# Side-chain replacements in a nanobody against a bacterial endonuclease

The nanobody covered a patch of the bacterial endonuclease formed by a helix, the neighbouring strands and the N-terminus. All structures and outcomes here were computed, and none was confirmed by experiment.

Target: MYFAYVLKNKNSGKYYHGHTDNLARRLFEHNEEKRHYAGVRGPWEIVYYEEFSTRSEAMEREKFFKGGSGREFLKNILNK

Starting nanobody: QVQLQESGGGLVQAGGSLRLSCAASGNISSIISMGWYRQAPGKEREFVASIFNNGNTNYADSVKGRFTISRDNAKNTVYLQMNSLKPEDTAVYYCAVLAYGYGPGPVIELYWGQGTQVTVSS

Computed backbone of the complex, before any changes:
């Protein structure tokens, strides 16, 4: 089981997109004190995720989130 | 909010077994997954095992075949059965849940227990 996910930085409001086989472990990793993602340190929170049977599907969905159509989709579901 | 109560830690000889429990209460419908992490002295906290609401499990490579995570949905309790324990398993074990936060919006966060000490002697 795999996940495509969207994080929001609690301080900057910046977004990050990724995929993982374990949402809880990955969120923990994103919030490790020394870690930076997209040039920004935590804390991060998950604001959206989707489940997939394969890693390839989750990777393709992450790629979709990073594109123009994906950003529009996320804007609509997150009410941005 | 979710509240976590851990139990089952202690001292055990190498090769022995322990069973950790973590009971969740409060806003339990918000829980997406439950799991265990551990932190040995001088080391970073690390993932051990998790179980999702659909029953799917994940394990760290270092514990596969020795540890089993399970959940009693009626009690909202997660268990970690730890067999064939080694001195390297000595750590504080933390229960963690991934859950929706209390408040507006679809925010999902990790909530942590206080930890229970496991000590494995040679």
């Amino acid at each position: 089981m795999y996940f495509a996910y969207v994080l929001k930085n609690k301080n900057s409001g910046k977004y990050y997109h990724g995929h993982t086989d374990n949402l809880a472990r990955r969120l923990f990793e994103h919030n490790e004190e020394k870690r930076h993602y997209a040039g920004v340190r935590g804390p991060w929170e998950i604001v959206y995720y989707e489940e997939f049977s394969t890693r390839s599907e989750a990777m393709e969905r992450e790629k979709f989130f990073k594109g123009g159509s994906g950003r529009e989709f996320l804007k609509n579901i997150l009410n941005k | 909010q979710v509240q976590l109560q851990e139990s089952g830690g202690g001292l055990v000889q190498a090769g022995g077994s322990l069973r950790l429990s973590c009971a969740a209460s409060g806003n339990i419908s918000s829980i997406i997954s439950m799991g265990w992490y551990r932190q040995a002295p001088g080391k970073e906290r690390e993932f051990v095992a998790s179980i999702f609401n659909n029953g799917n499990t994940n394990y760290a490579d270092s514990v596969k075949g020795r540890f089993t995570i399970s959940r009693d949905n009626a009690k909202n309790t997660v268990y970690l059965q730890m067999n064939s324990l080694k001195p390297e398993d000595t750590a504080v074990y933390y229960c963690a849940v991934l859950a929706y936060g209390y408040g507006p919006g679809p925010v999902i966060e990790l909530y942590w227990g206080q930890g229970t000490q496991v000590t494995v002697s040679s």

Numbering ran sequentially along each chain, without an antibody scheme. Initially, the binder's CDR3 lay against the helix and the strand carrying target Ile46, while CDR2 covered target Met1, Phe3 and Asn22. Framework side chains gathered around target Phe28. Each mutant was compared with its parent, the best design up to that point.

## G105R/I108L

The modelled interface after G105R/I108L was plausibly more stable, and this mutant became the parent. In CDR3, Leu108 kept isoleucine's backbone hydrogen bond to target Ile46 and its packing against Ile46 and Tyr49. Position 105 made no lasting contact as either residue, while binder Val107 gained contact with target Val47. This comparison could not separate the two replacements.

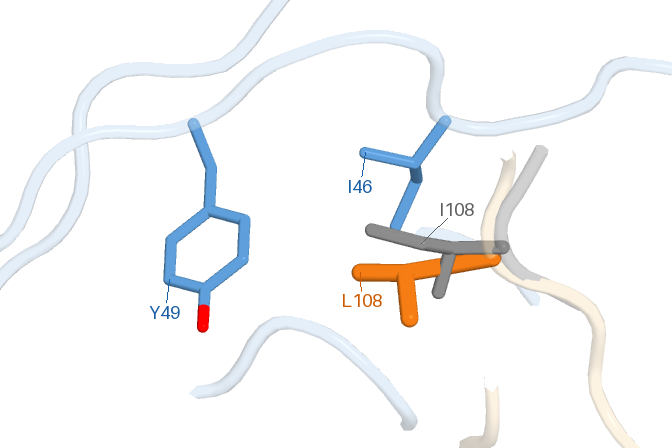
I108L beside target Ile46 and Tyr49, with the old side chain gray, the new one orange and target residues blue. Throughout, dashed lines are the polar contacts of just the one model drawn; the text goes by what most predictions agree on, which may be fewer bonds.

## L98F

The L98F mutant was predicted to bind less tightly than the parent. Phenylalanine in this CDR3 position touched target Leu23, Ala24 and Ile46, as leucine had. However, CDR2 lost its packing against target Met1 while gaining contact with Asn22, suggesting that the larger ring shifted the binder.

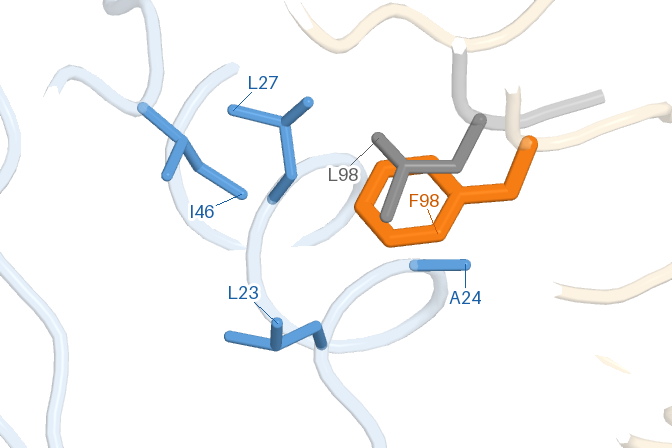
L98F among target Leu23, Ala24, Leu27 and Ile46.

## N56V

In the computational screen, N56V was predicted to leave binding about unchanged, and it was not kept. Both asparagine and valine in this CDR2 position rested against target Met1, so that contact apparently did not need an amide.

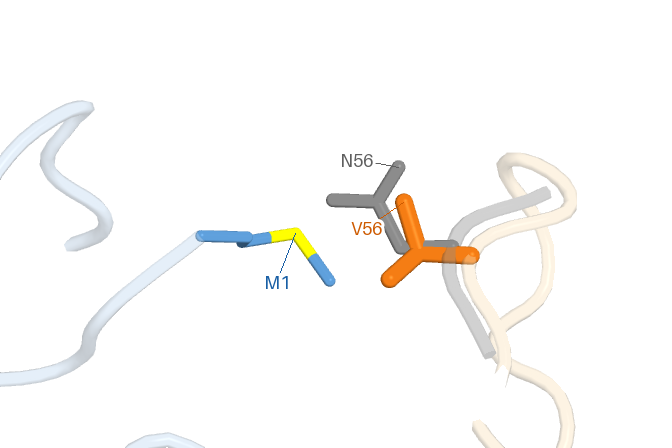
N56V next to target Met1.

## L98E

The L98E mutant performed far worse than the parent in the prediction. Leucine had packed against target Leu23, Ala24 and Ile46, whereas the mutant could not be placed reliably. Burying a carboxylate among these nonpolar side chains was probably too costly.

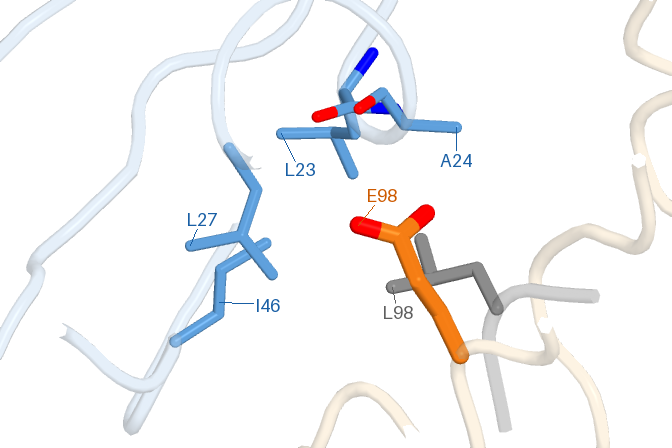
L98E with target Leu23, Ala24, Leu27 and Ile46.

## F52V

After F52V, the computed interface was plausibly less stable. The CDR2 phenylalanine had lain against target Met1 and Phe3, which valine only grazed. The shorter side chain seemed unable to span the gap.

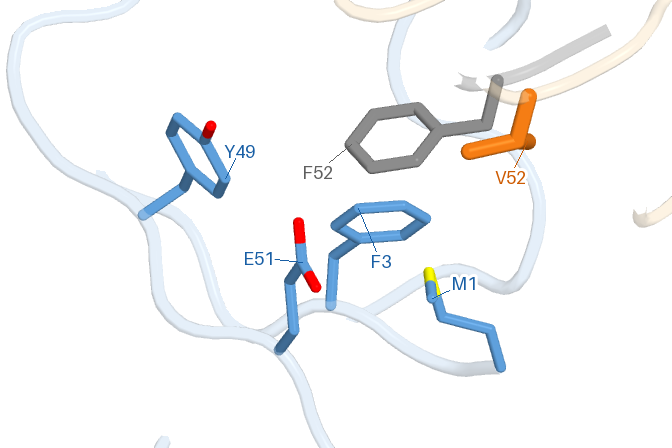
F52V facing target Met1, Phe3, Tyr49 and Glu51.

## S33R

The S33R mutant was expected to bind far less tightly than the parent. Ser33 in CDR1 had only brushed target Ala24, yet arginine left the model without a dependable arrangement of the complex. There was probably too little room beside the helix for a long, charged side chain.

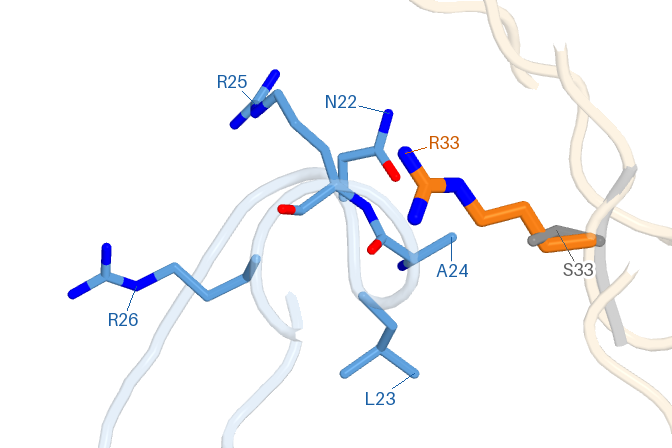
S33R laid onto the parent's pose, near target Asn22 through Arg26.

## S33L/N56I/L98M/L108N

Together, S33L/N56I/L98M/L108N were predicted to weaken binding greatly, and no reliable pose emerged. The original residues had met target Ala24, Met1 and the nonpolar surface around Ile46. Crowding at binder position 33 or polarity at 108 could have contributed, but neither was isolated.

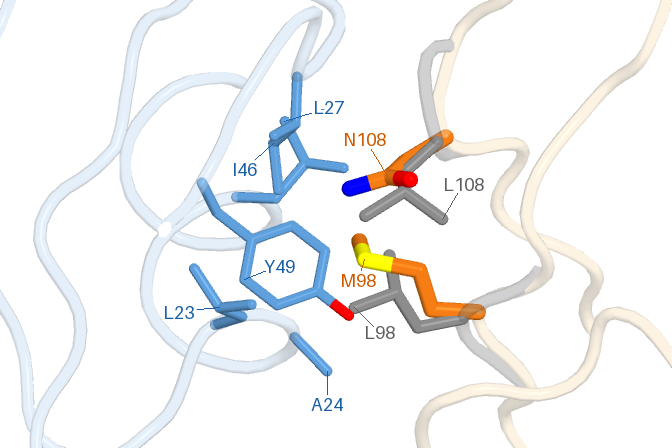
L108N and L98M laid onto the parent's pose, near target Leu23, Ala24, Ile46 and Tyr49.

## N53R

The N53R mutant performed better than the parent in the model and was carried forward. Asn53 in CDR2 had made no persistent contact, whereas arginine formed a hydrogen bond to target Tyr49 and a salt bridge with Glu51. Its length and positive charge appeared to suit this acidic part of the strand.

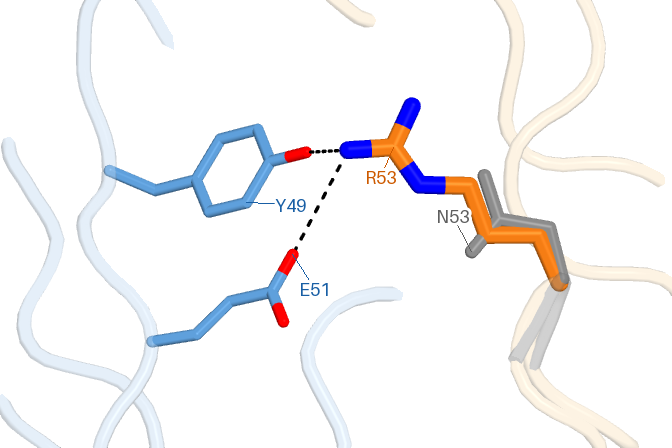
N53R beside target Tyr49 and Glu51.

## L108I

The modelled interface after the reversion L108I was plausibly less stable. Isoleucine retained the backbone hydrogen bond and local packing, but binder Leu98 lost target Ile46, binder Val107 lost target Val47, and the salt bridge from binder Arg53 disappeared. Branching closer to the backbone may have nudged the loop, making leucine the better fit.

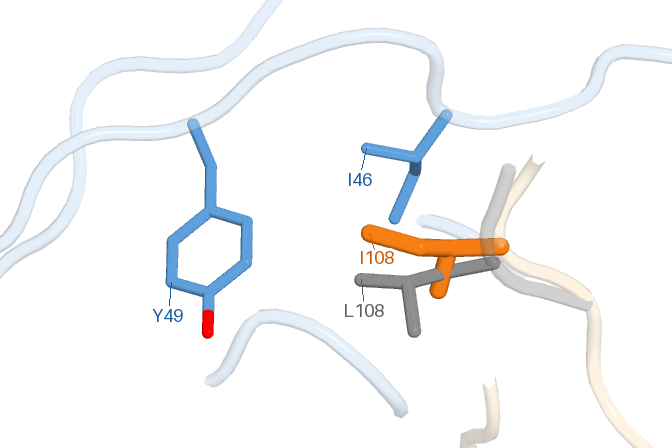
L108I against target Ile46 and Tyr49.

## F52Y/N54S

The F52Y/N54S mutant was predicted to bind about as tightly as the parent, which was retained. Tyr52 kept target Phe3, exchanged packing on Met1 and Glu51 for Leu23, and hydrogen-bonded to Asn22 and the backbone of Leu23 and Ala24. Binder Asn58 also bonded to the backbone of target Asp21. Losses may have offset these gains: Ser54 scarcely reached target Met1, binder Ile32 left target Tyr49, and binder Arg53 lost its polar contacts.

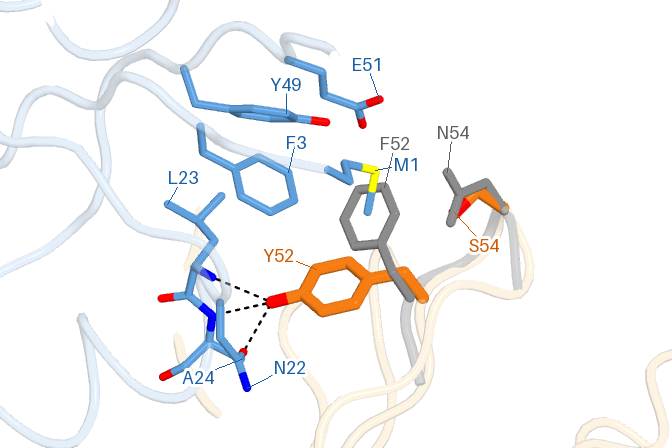
F52Y/N54S with target Met1, Phe3, Asn22, Leu23 and Ala24.

## N54S

Alone, N54S was predicted to leave binding essentially unchanged and was not adopted. The shorter CDR2 side chain only skimmed target Met1, where asparagine had packed, and binder Arg53 lost its salt bridge with target Glu51. Neither contact therefore seemed essential.

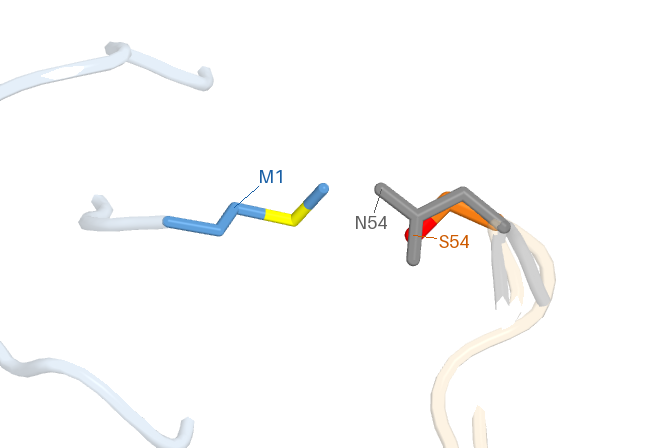
N54S near target Met1.

## L98S/R105A/P106G/L110I

The L98S/R105A/P106G/L110I mutant fared far worse than the parent computationally and could not be positioned with confidence. Binder Arg105 and Pro106 had touched the target only lightly, whereas Leu98 and Leu110 had covered its helix, the latter at Ala24, Leu27 and Phe28. Lost hydrophobic packing and a more flexible CDR3 were both possible causes.

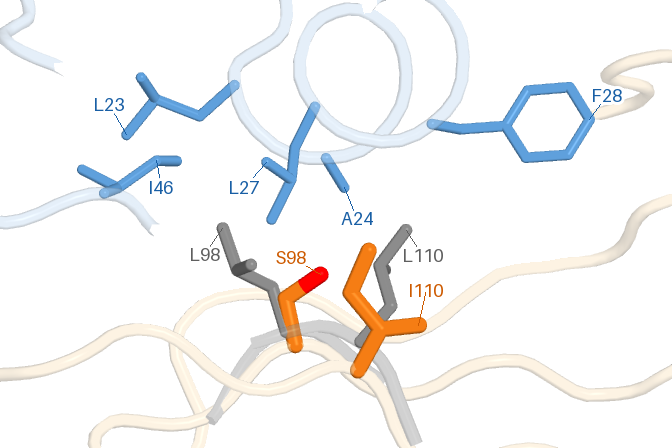
L98S and L110I laid onto the parent's pose, near target Leu23, Ala24, Leu27, Phe28 and Ile46.

## F52W/R53N/L108I/E109P

After F52W/R53N/L108I/E109P, the predicted interface was plausibly much less stable, with no well-defined pose. The replacements enlarged the ring facing target Met1 and Phe3 and restored less favorable residues at binder positions 53 and 108. Proline also removed the charge that had paired binder Glu109 with target Lys10, and might have distorted the adjacent backbone pairing. Their individual effects remained unresolved.

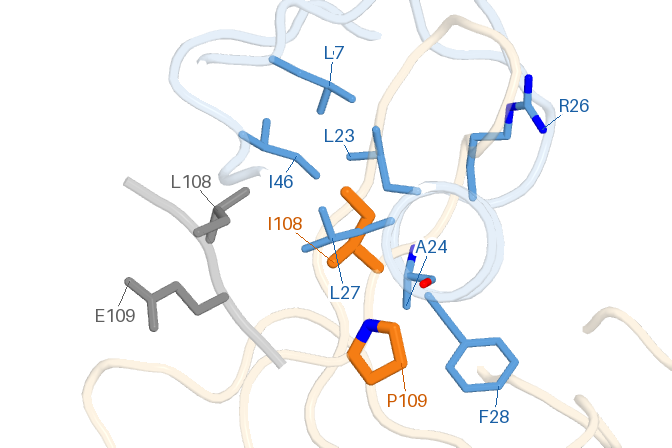
L108I and E109P laid onto the parent's pose, near target Leu23, Leu27, Phe28 and Ile46.

## L98F with Arg53 present

This L98F mutant was predicted to bind far less tightly than the parent. The ring again preserved leucine's partners, but binder Ile32 and Arg53 lost target Tyr49, and binder Phe52 traded target Glu51 for Asn22. As before, extra bulk appeared to disturb contacts elsewhere.

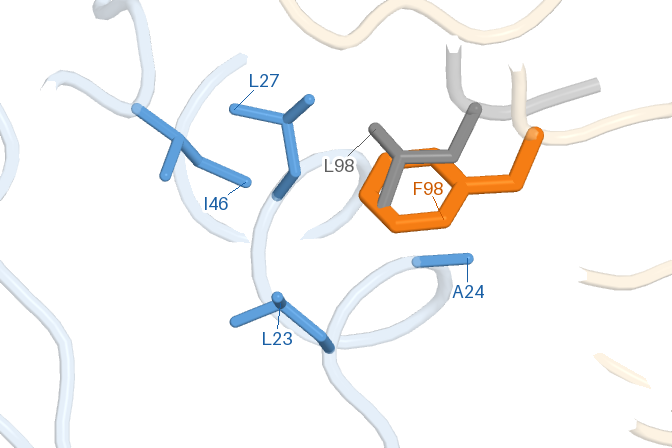
L98F against target Leu23, Ala24, Leu27 and Ile46.

## L98W

In the screen, L98W was predicted to weaken binding severely, and it yielded no trustworthy pose. The indole was probably too large for the space leucine had occupied against target Leu23, Ala24 and Ile46.

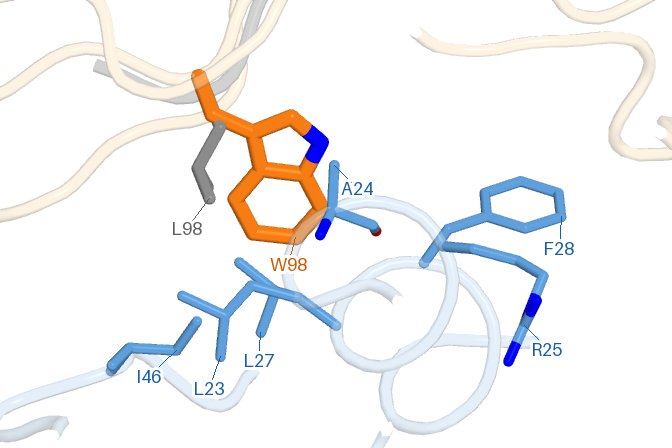
L98W laid onto the parent's pose, among target Leu23, Ala24, Leu27, Phe28 and Ile46.

## R53F/L98E/R105P/L110V

The R53F/L98E/R105P/L110V mutant performed far worse than the parent in the model, and its placement was uncertain. It removed the arginine that had reached target Tyr49 and Glu51, put another proline in CDR3, and changed both leucines on the target helix. L98E had been damaging alone and may have sufficed here.

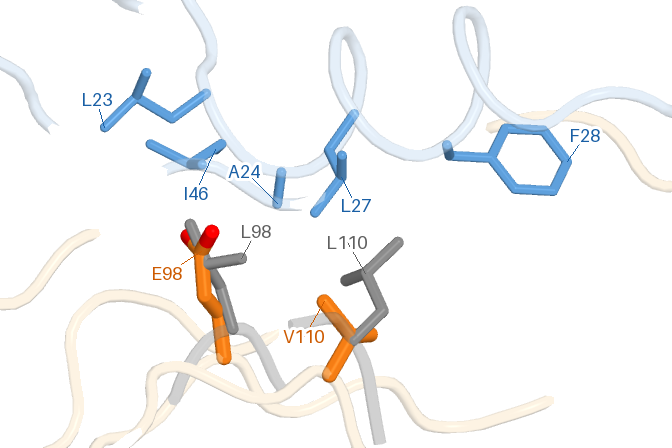
L98E and L110V laid onto the parent's pose, near target Leu23, Ala24, Leu27, Phe28 and Ile46.

## M34R/F52Y/N56V/G101T

The computed interface after M34R/F52Y/N56V/G101T was plausibly more stable, and all four replacements were kept. Tyr52 hydrogen-bonded to target Asn22 and the backbone of Leu23 and Ala24, this time retaining Met1 alongside Phe3. Val56 stayed against target Met1, while binder positions 34 (CDR1) and 101 (CDR3) made no stable contact before or after.

Elsewhere, binder Arg105 gained a hydrogen bond to the backbone of target Leu78, but binder Arg53 lost its polar contacts and binder Glu44 its salt bridge with target Lys34. The tyrosine hydroxyl may have helped, although F52Y/N54S and N56V had each been neutral, so the contacts did not fully explain the gain.

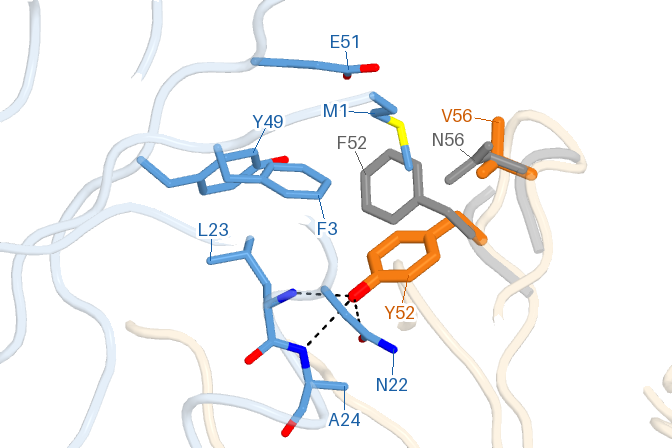
F52Y and N56V with target Met1, Phe3, Asn22, Leu23 and Ala24.

## The resulting design

The best design carried M34R/F52Y/N53R/N56V/G101T/G105R/I108L. Its interface was modelled with confidence, and its predicted binding was far better than that of the starting nanobody.

Final nanobody: QVQLQESGGGLVQAGGSLRLSCAASGNISSIISRGWYRQAPGKEREFVASIYRNGVTNYADSVKGRFTISRDNAKNTVYLQMNSLKPEDTAVYYCAVLAYTYGPRPVLELYWGQGTQVTVSS

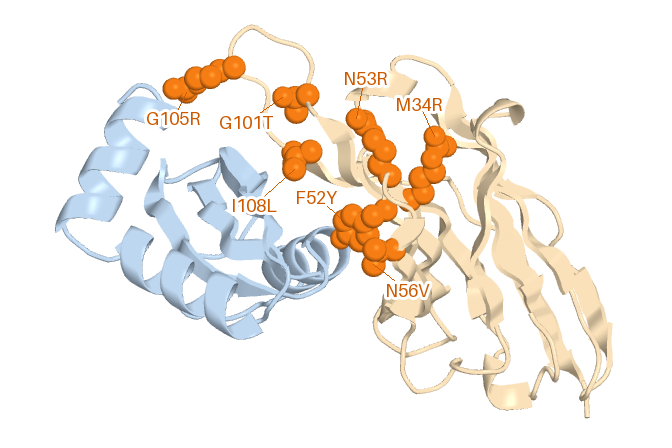
The whole final complex, with the target pale blue, the binder pale orange and side chains differing from the start as orange spheres.

## What the predictions favored

The predictions favored closely fitted nonpolar side chains over the target's helix and Ile46. Binder position 98 needed leucine rather than an aromatic or acidic residue, and position 108 preferred leucine to isoleucine while pairing with the Ile46 backbone. Binder Leu110, Tyr37, Arg45 and Trp112 covered target Phe28, and binder Glu109 paired with target Lys10, although none was tested alone.

In CDR2, position 52 suited phenylalanine or tyrosine, with enough reach for target Met1 and Phe3. Arginine was favored over asparagine at 53, though its salt bridge did not persist, and positions 54 and 56 tolerated modest replacements. The changes to avoid in the binder were added bulk or negative charge at 98, a short side chain at 52, and arginine in place of the small Ser33.